Engineer: The target is a Fels-1 Prophage Protein-like family protein from Acinetobacter: MLSSAVIAKTSSSVYSPAKGVICDKYICADKKGVSKKLTAKYLGTYKANKAFSQGDFDKSAFTLSNGVFCDTKTKLCHVDRYFENGHRSKIDRTTTDRLFKNK

The starting antibody Fv is: VH: QITLKESGPTLVKPTQTLTLTCTFSGFSLSLGTIHDSWIRQPPGKALEWLASIRSSGTTHNNPSLKSRLTVTKDTSKNQVVLTMTNMDPVDTATYYCARFNPSRFLPEEGGVWGQGTLVTVSS VL: DIQMTQSPSSLSTSVGDRVTITCRASQGINSDLAWYQQKPGKAPKLLIYAASTLQSGVASRFSGSGSGTDFTFTISSLQPEDVATYFCQQEATRYLTFGQGTKLEIK

How does it sit?

Analyst: Structures and binding effects here are all computed, not measured. Numbering is sequential along each chain, with HC and LC marking the binder's heavy and light chains. In CDR-H3, HC F105 rests on a hydrophobic patch of target I27, V34 and F57. The light chain grips the target loop from D80 to F83, with salt bridges from LC D32 to target R81 and LC R94 to target D80.

Engineer: HC P107 has no steady contact, and LC L54 grazes target Q54. Is HC P107L with LC L54H likely to strengthen binding?

Analyst: No, probably neutral. HC L107 now brushes Q54 while LC H54 loses touch, apparently an even trade.

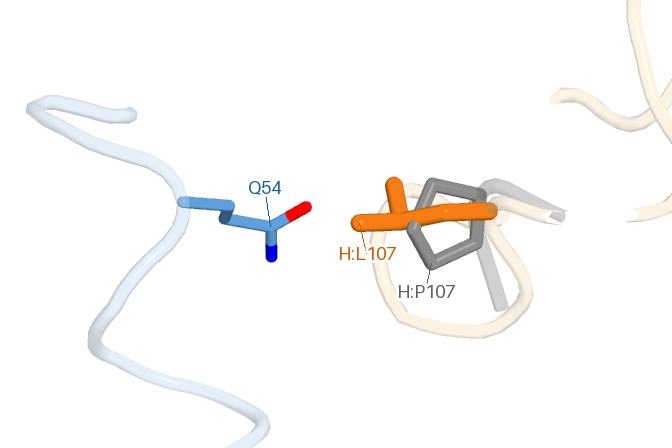
HC P107L near target Q54, with the old side chain gray, the new one orange and the target blue. Only one of the repeated predictions is pictured each time, with dashes for its possible hydrogen bonds; the text follows the consensus of the predictions, so the two can differ.

Engineer: HC F105 covers the hydrophobic patch, and LC A92 lies against target F83, their backbones hydrogen-bonded. Would you expect HC F105E with LC A92L to loosen the hold?

Analyst: Yes, the predicted hold loosens greatly, and no reliable pose emerges. Burying a carboxylate among hydrophobic residues is plausibly costly, but the bulkier leucine could also contribute.

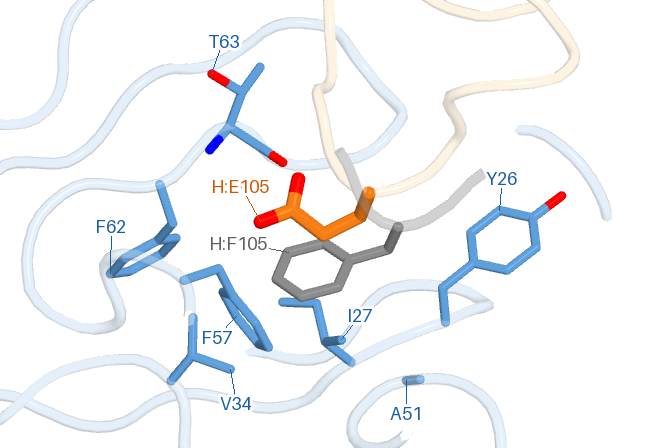
HC F105E with target I27, V34 and F57.

Engineer: HC P102 leans on target R81, and LC Y49 hydrogen-bonds to target Q54. Does HC P102N with LC Y49F give better affinity than the parent sequence, our best so far?

Analyst: No, predicted affinity is about equal. Asparagine stays against R81 and hydrogen-bonds to target Y82, while phenylalanine, lacking the hydroxyl, loses Q54. These may cancel.

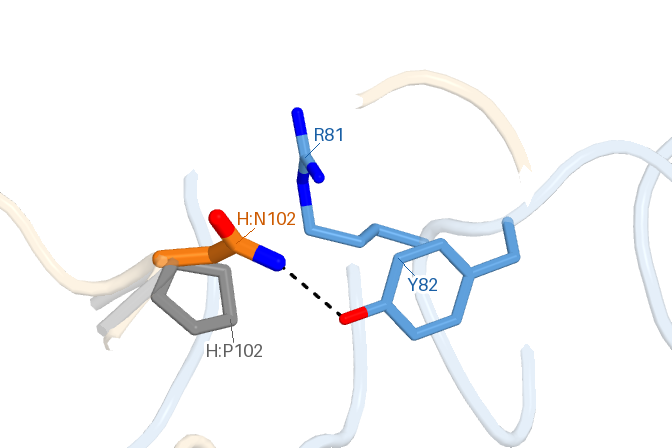
HC P102N beside target R81 and Y82.

Engineer: HC L106 contacts target Y26, and LC N30 skims target F83 and R88. Rate HC L106Y with LC N30Y as positive, negative or null for affinity.

Analyst: Null, most likely. HC Y106 keeps Y26 and reaches target K50, while LC Y30 finds no lasting partner. The added bulk seems to buy little.

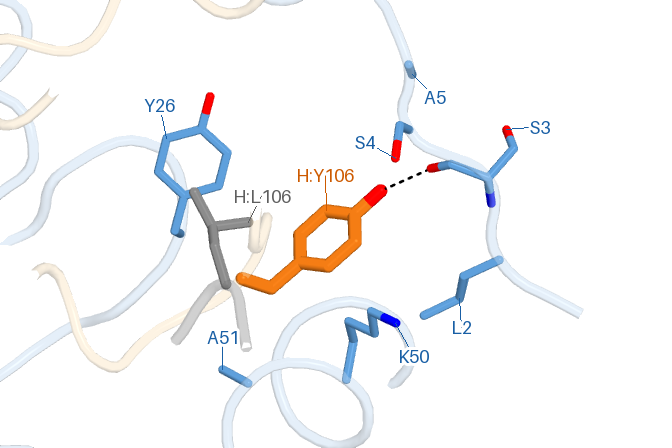
HC L106Y with target Y26 and K50.

Engineer: HC G32 just reaches target S65, and HC F105 spans its patch. Is the HC G32L, HC F105L variant a downgrade?

Analyst: Yes, a predicted downgrade. HC L105 retains target I27 but loses V34 and F57. HC L32 only brushes target S65 and N66, and HC T33 comes off S65. Leucine may be too small to replace the ring, though either substitution could be responsible.

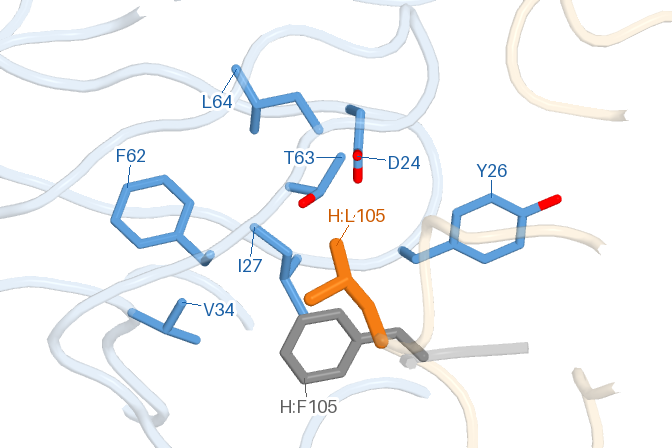
HC F105L with target I27 and V34.

Engineer: HC H35 grazes target Y82, and LC D32 pairs with target R81. Should HC H35Y with LC D32Y bind worse than the parent sequence?

Analyst: No, it is predicted to bind about the same. HC Y35 still only grazes Y82, and LC Y32 lies against target R81 and F83. That packing may offset losing both the salt bridge and LC Y49's bond to target Q54.

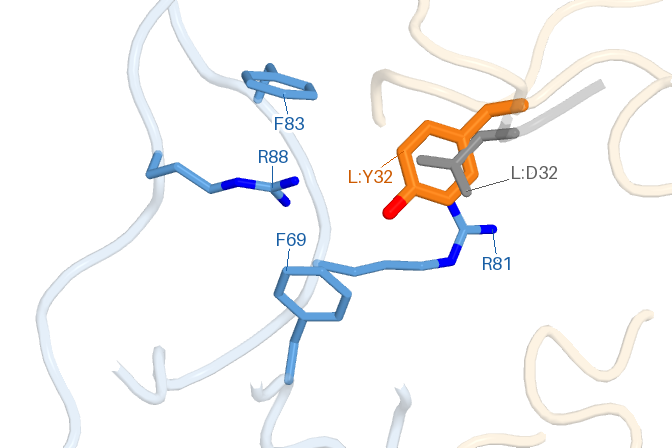
LC D32Y beside target R81 and F83.

Engineer: HC L106 touches target Y26, while HC P107 has no regular partner. Is HC L106I with HC P107L likely to strengthen binding?

Analyst: No, probably neutral. Isoleucine preserves the Y26 contact, as suits a conservative substitution. Leucine settles against target Q54 without evident benefit.

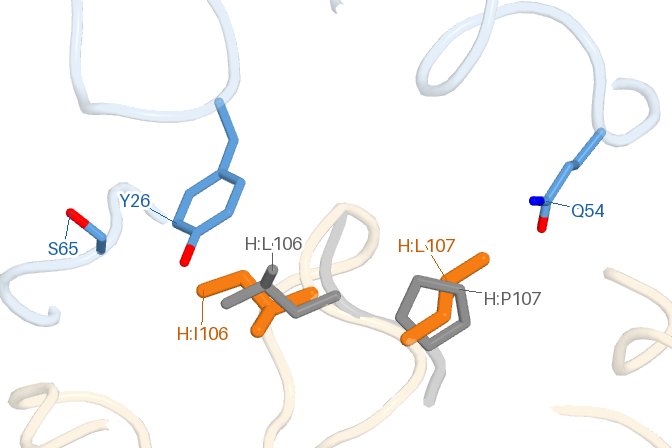
HC L106I and HC P107L with target Y26 and Q54.

Engineer: LC D32 holds target R81, and LC A92 holds target F83. Would you expect LC D32G with LC A92T to loosen the grip?

Analyst: Yes, sharply in the prediction, leaving no trustworthy pose. Glycine cannot form the salt bridge, and branched threonine may disturb the backbone pairing, but their effects cannot be separated.

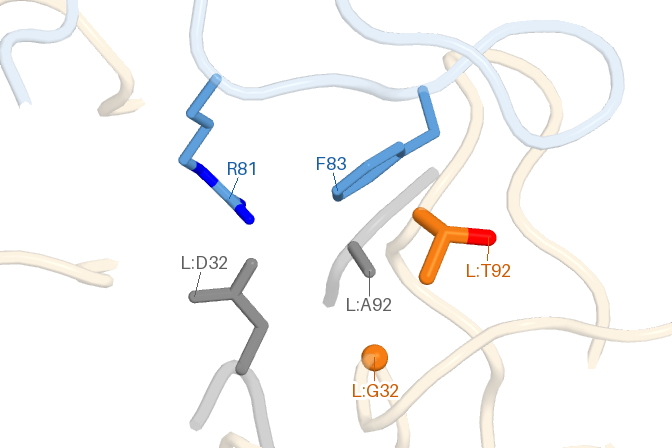
LC A92T and LC D32G with target R81 and F83.

Engineer: HC L106 meets target Y26, and LC T53 hydrogen-bonds to the target D56 backbone. Does HC L106A with LC T53L improve affinity?

Analyst: No, computed affinity is about equal. Alanine still reaches Y26, and leucine rests on target Q54. The pose shifts, bringing HC H35 against target Y82 but breaking LC Y49's bond to Q54, among other exchanges that seem to balance.

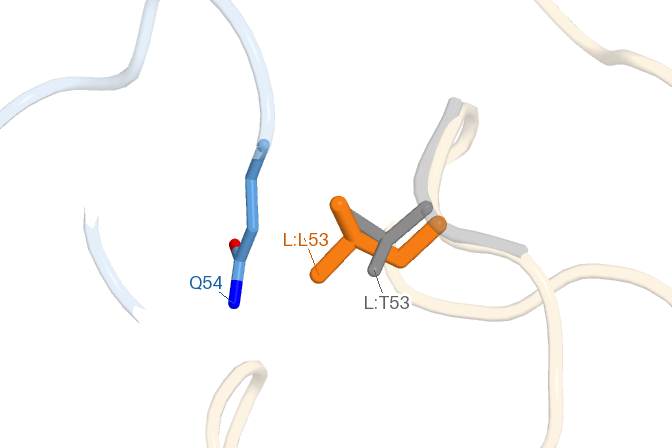
LC T53L near target Q54, with the old binder overlaid on the new pose.

Engineer: Target R81 touches HC P102 and pairs with LC D32. How would you rate HC P102D with LC D32Y for affinity?

Analyst: Positive, most likely, and this variant becomes the parent sequence. HC D102 nestles against target R81 and Y82, forming a salt bridge to the former and a hydrogen bond to the latter. LC Y32 covers target R81 and F83, though LC T93 leaves F83. The likely advantage is that R81 gets both an acid and an aromatic neighbor.

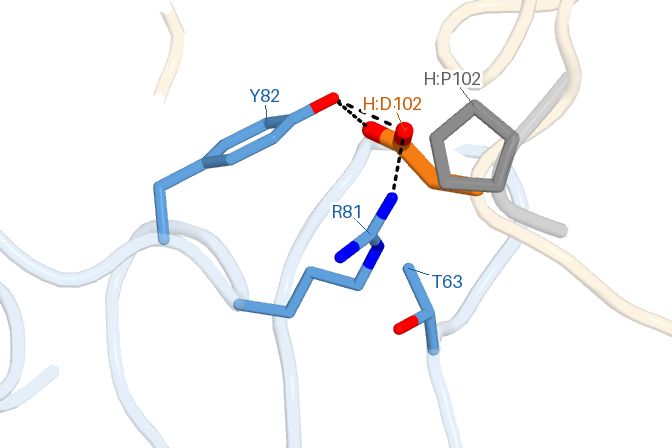
HC P102D with target T63, R81 and Y82.

Engineer: HC T33 rests on target S65, and LC Y32 on target R81 and F83. Should HC T33K with LC Y32R count as a downgrade?

Analyst: Yes, a modeled downgrade. Lysine loses S65. Arginine hydrogen-bonds to target T63 but puts positive charge against R81. The pose shifts, and HC D102 loses its packing with target Y82. Repulsion and the lost S65 contact may both matter.

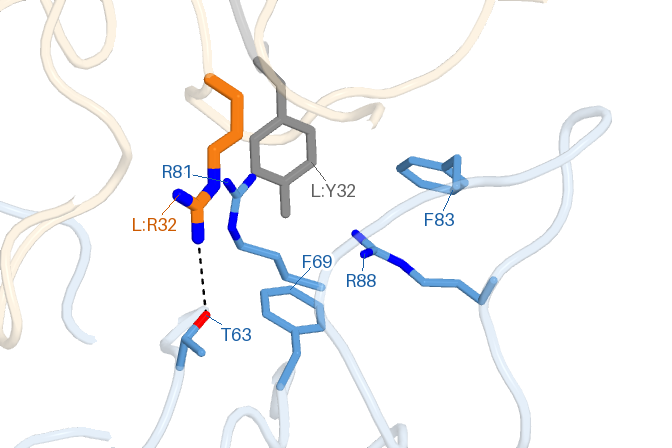
LC Y32R with target T63, R81 and F83.

Engineer: HC P107 still lacks a partner, and LC Y32 covers target R81 and F83. Should HC P107H with LC Y32D bind worse?

Analyst: No, predicted binding is about the same. Histidine makes no stable contact, while the restored aspartate and LC E91 form salt bridges with R81. This suggests the earlier gain depends more on HC D102 than on the tyrosine.

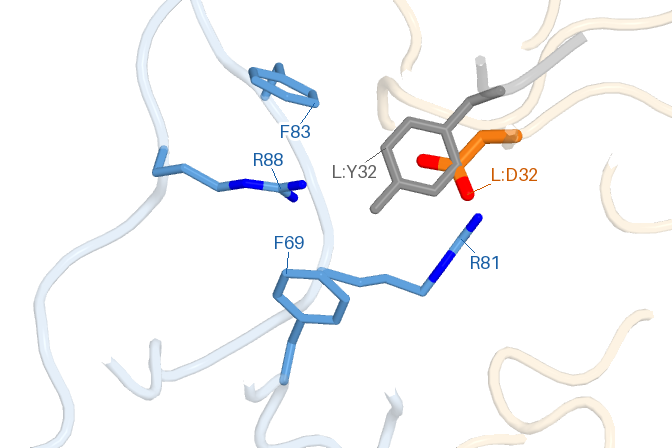
LC Y32D beside target R81 and F83.

Engineer: HC T33 contacts target S65, and HC D102 bonds to target R81 and Y82. Is HC T33I with HC D102F likely to strengthen binding?

Analyst: No, it probably weakens it. Isoleucine touches target T63 and S65 and pairs backbones with S65, but phenylalanine scarcely reaches R81. Losing aspartate's salt bridge and hydrogen bond likely outweighs those gains.

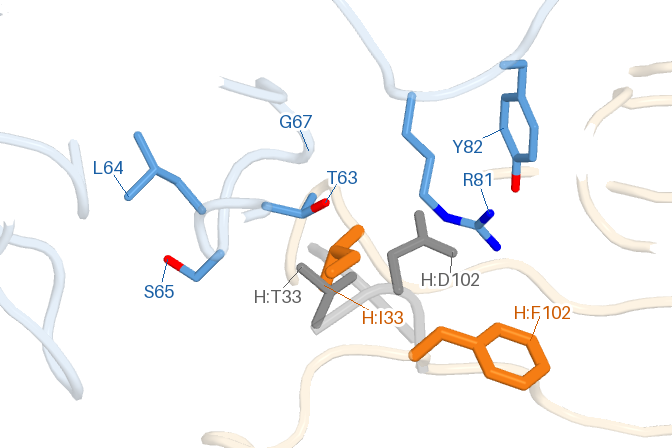
HC T33I and HC D102F with target T63, S65, R81 and Y82.

Engineer: HC S103 grazes target T63, and HC R104 hydrogen-bonds through its backbone to target Q54. Would you expect HC S103T with HC R104I to loosen the hold?

Analyst: No, the predicted hold tightens, and both substitutions join the parent sequence. Threonine fits against T63 and hydrogen-bonds to its backbone. Isoleucine keeps the Q54 bond and contacts target F57. Target R81 also gains bonds from HC D102 and LC E91. Closer nonpolar packing may help at either substituted position.

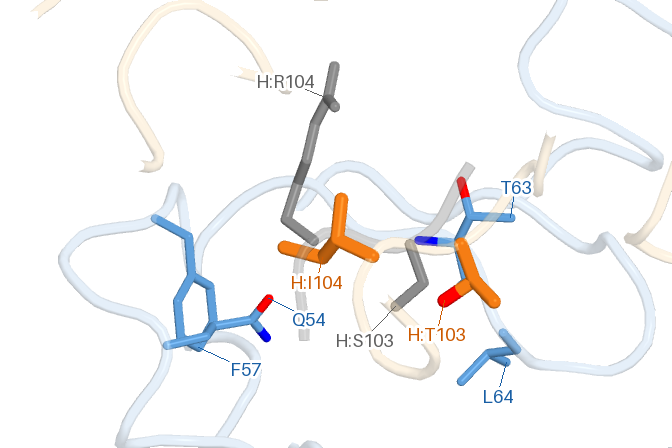
HC R104I and HC S103T with target Q54, F57 and T63.

Engineer: HC T33 sits on target S65, while LC T53 touches target Q54 and bonds to the target D56 backbone. Does HC T33S with LC T53L give better affinity?

Analyst: Yes, better predicted affinity, so both are kept. Serine hydrogen-bonds to the S65 backbone through its side chain and backbone, and HC G32 pairs with that backbone too. Leucine trades its polar contact for target G55 and F57. The smaller serine may let CDR-H1 approach more closely. LC T53L also appears in a neutral variant, so its share is uncertain.

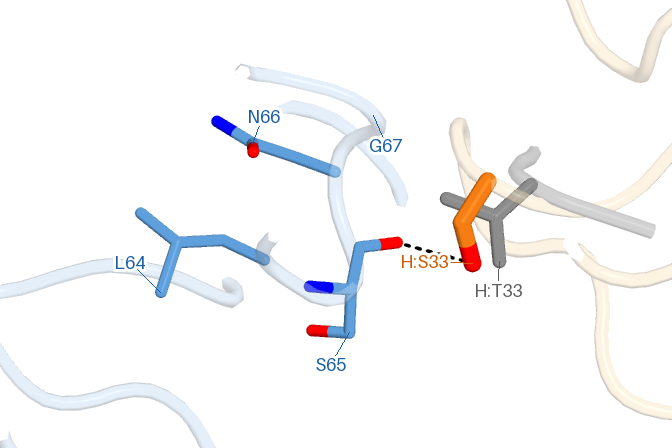
HC T33S beside target S65 and N66.

Engineer: Which design is best overall?

Analyst: This last variant, predicted to bind far better than the start, with a confidently modeled interface. It carries HC T33S, P102D, S103T and R104I, plus LC D32Y and T53L: VH: QITLKESGPTLVKPTQTLTLTCTFSGFSLSLGSIHDSWIRQPPGKALEWLASIRSSGTTHNNPSLKSRLTVTKDTSKNQVVLTMTNMDPVDTATYYCARFNDTIFLPEEGGVWGQGTLVTVSS VL: DIQMTQSPSSLSTSVGDRVTITCRASQGINSYLAWYQQKPGKAPKLLIYAASLLQSGVASRFSGSGSGTDFTFTISSLQPEDVATYFCQQEATRYLTFGQGTKLEIK

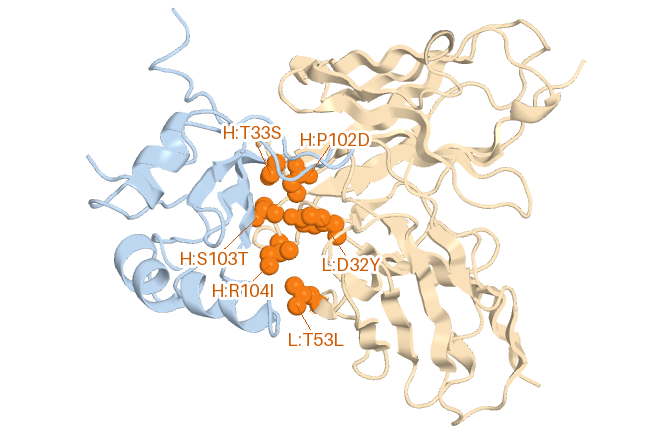
The final complex, with the target pale blue, the binder pale orange and side chains that differ from the start as orange spheres.

Engineer: What does this target want from a binder?

Analyst: The predictions favor an acid at HC 102 for target R81 and Y82, supported by tyrosine or aspartate at LC 32, with LC E91, A92 and R94 holding the same loop. They favor hydrophobic side chains around target F57: HC F105, HC I104 and LC L53. Small hydroxyl residues at HC 33 and 103 suit the target backbone at S65 and T63, while HC 106 and 107 tolerate variety.

Because substitutions come in pairs, individual blame is inferred. Still, the predictions argue against shrinking or charging HC F105, enlarging LC A92, or placing phenylalanine at HC 102, lysine at HC 33, or arginine or glycine at LC 32.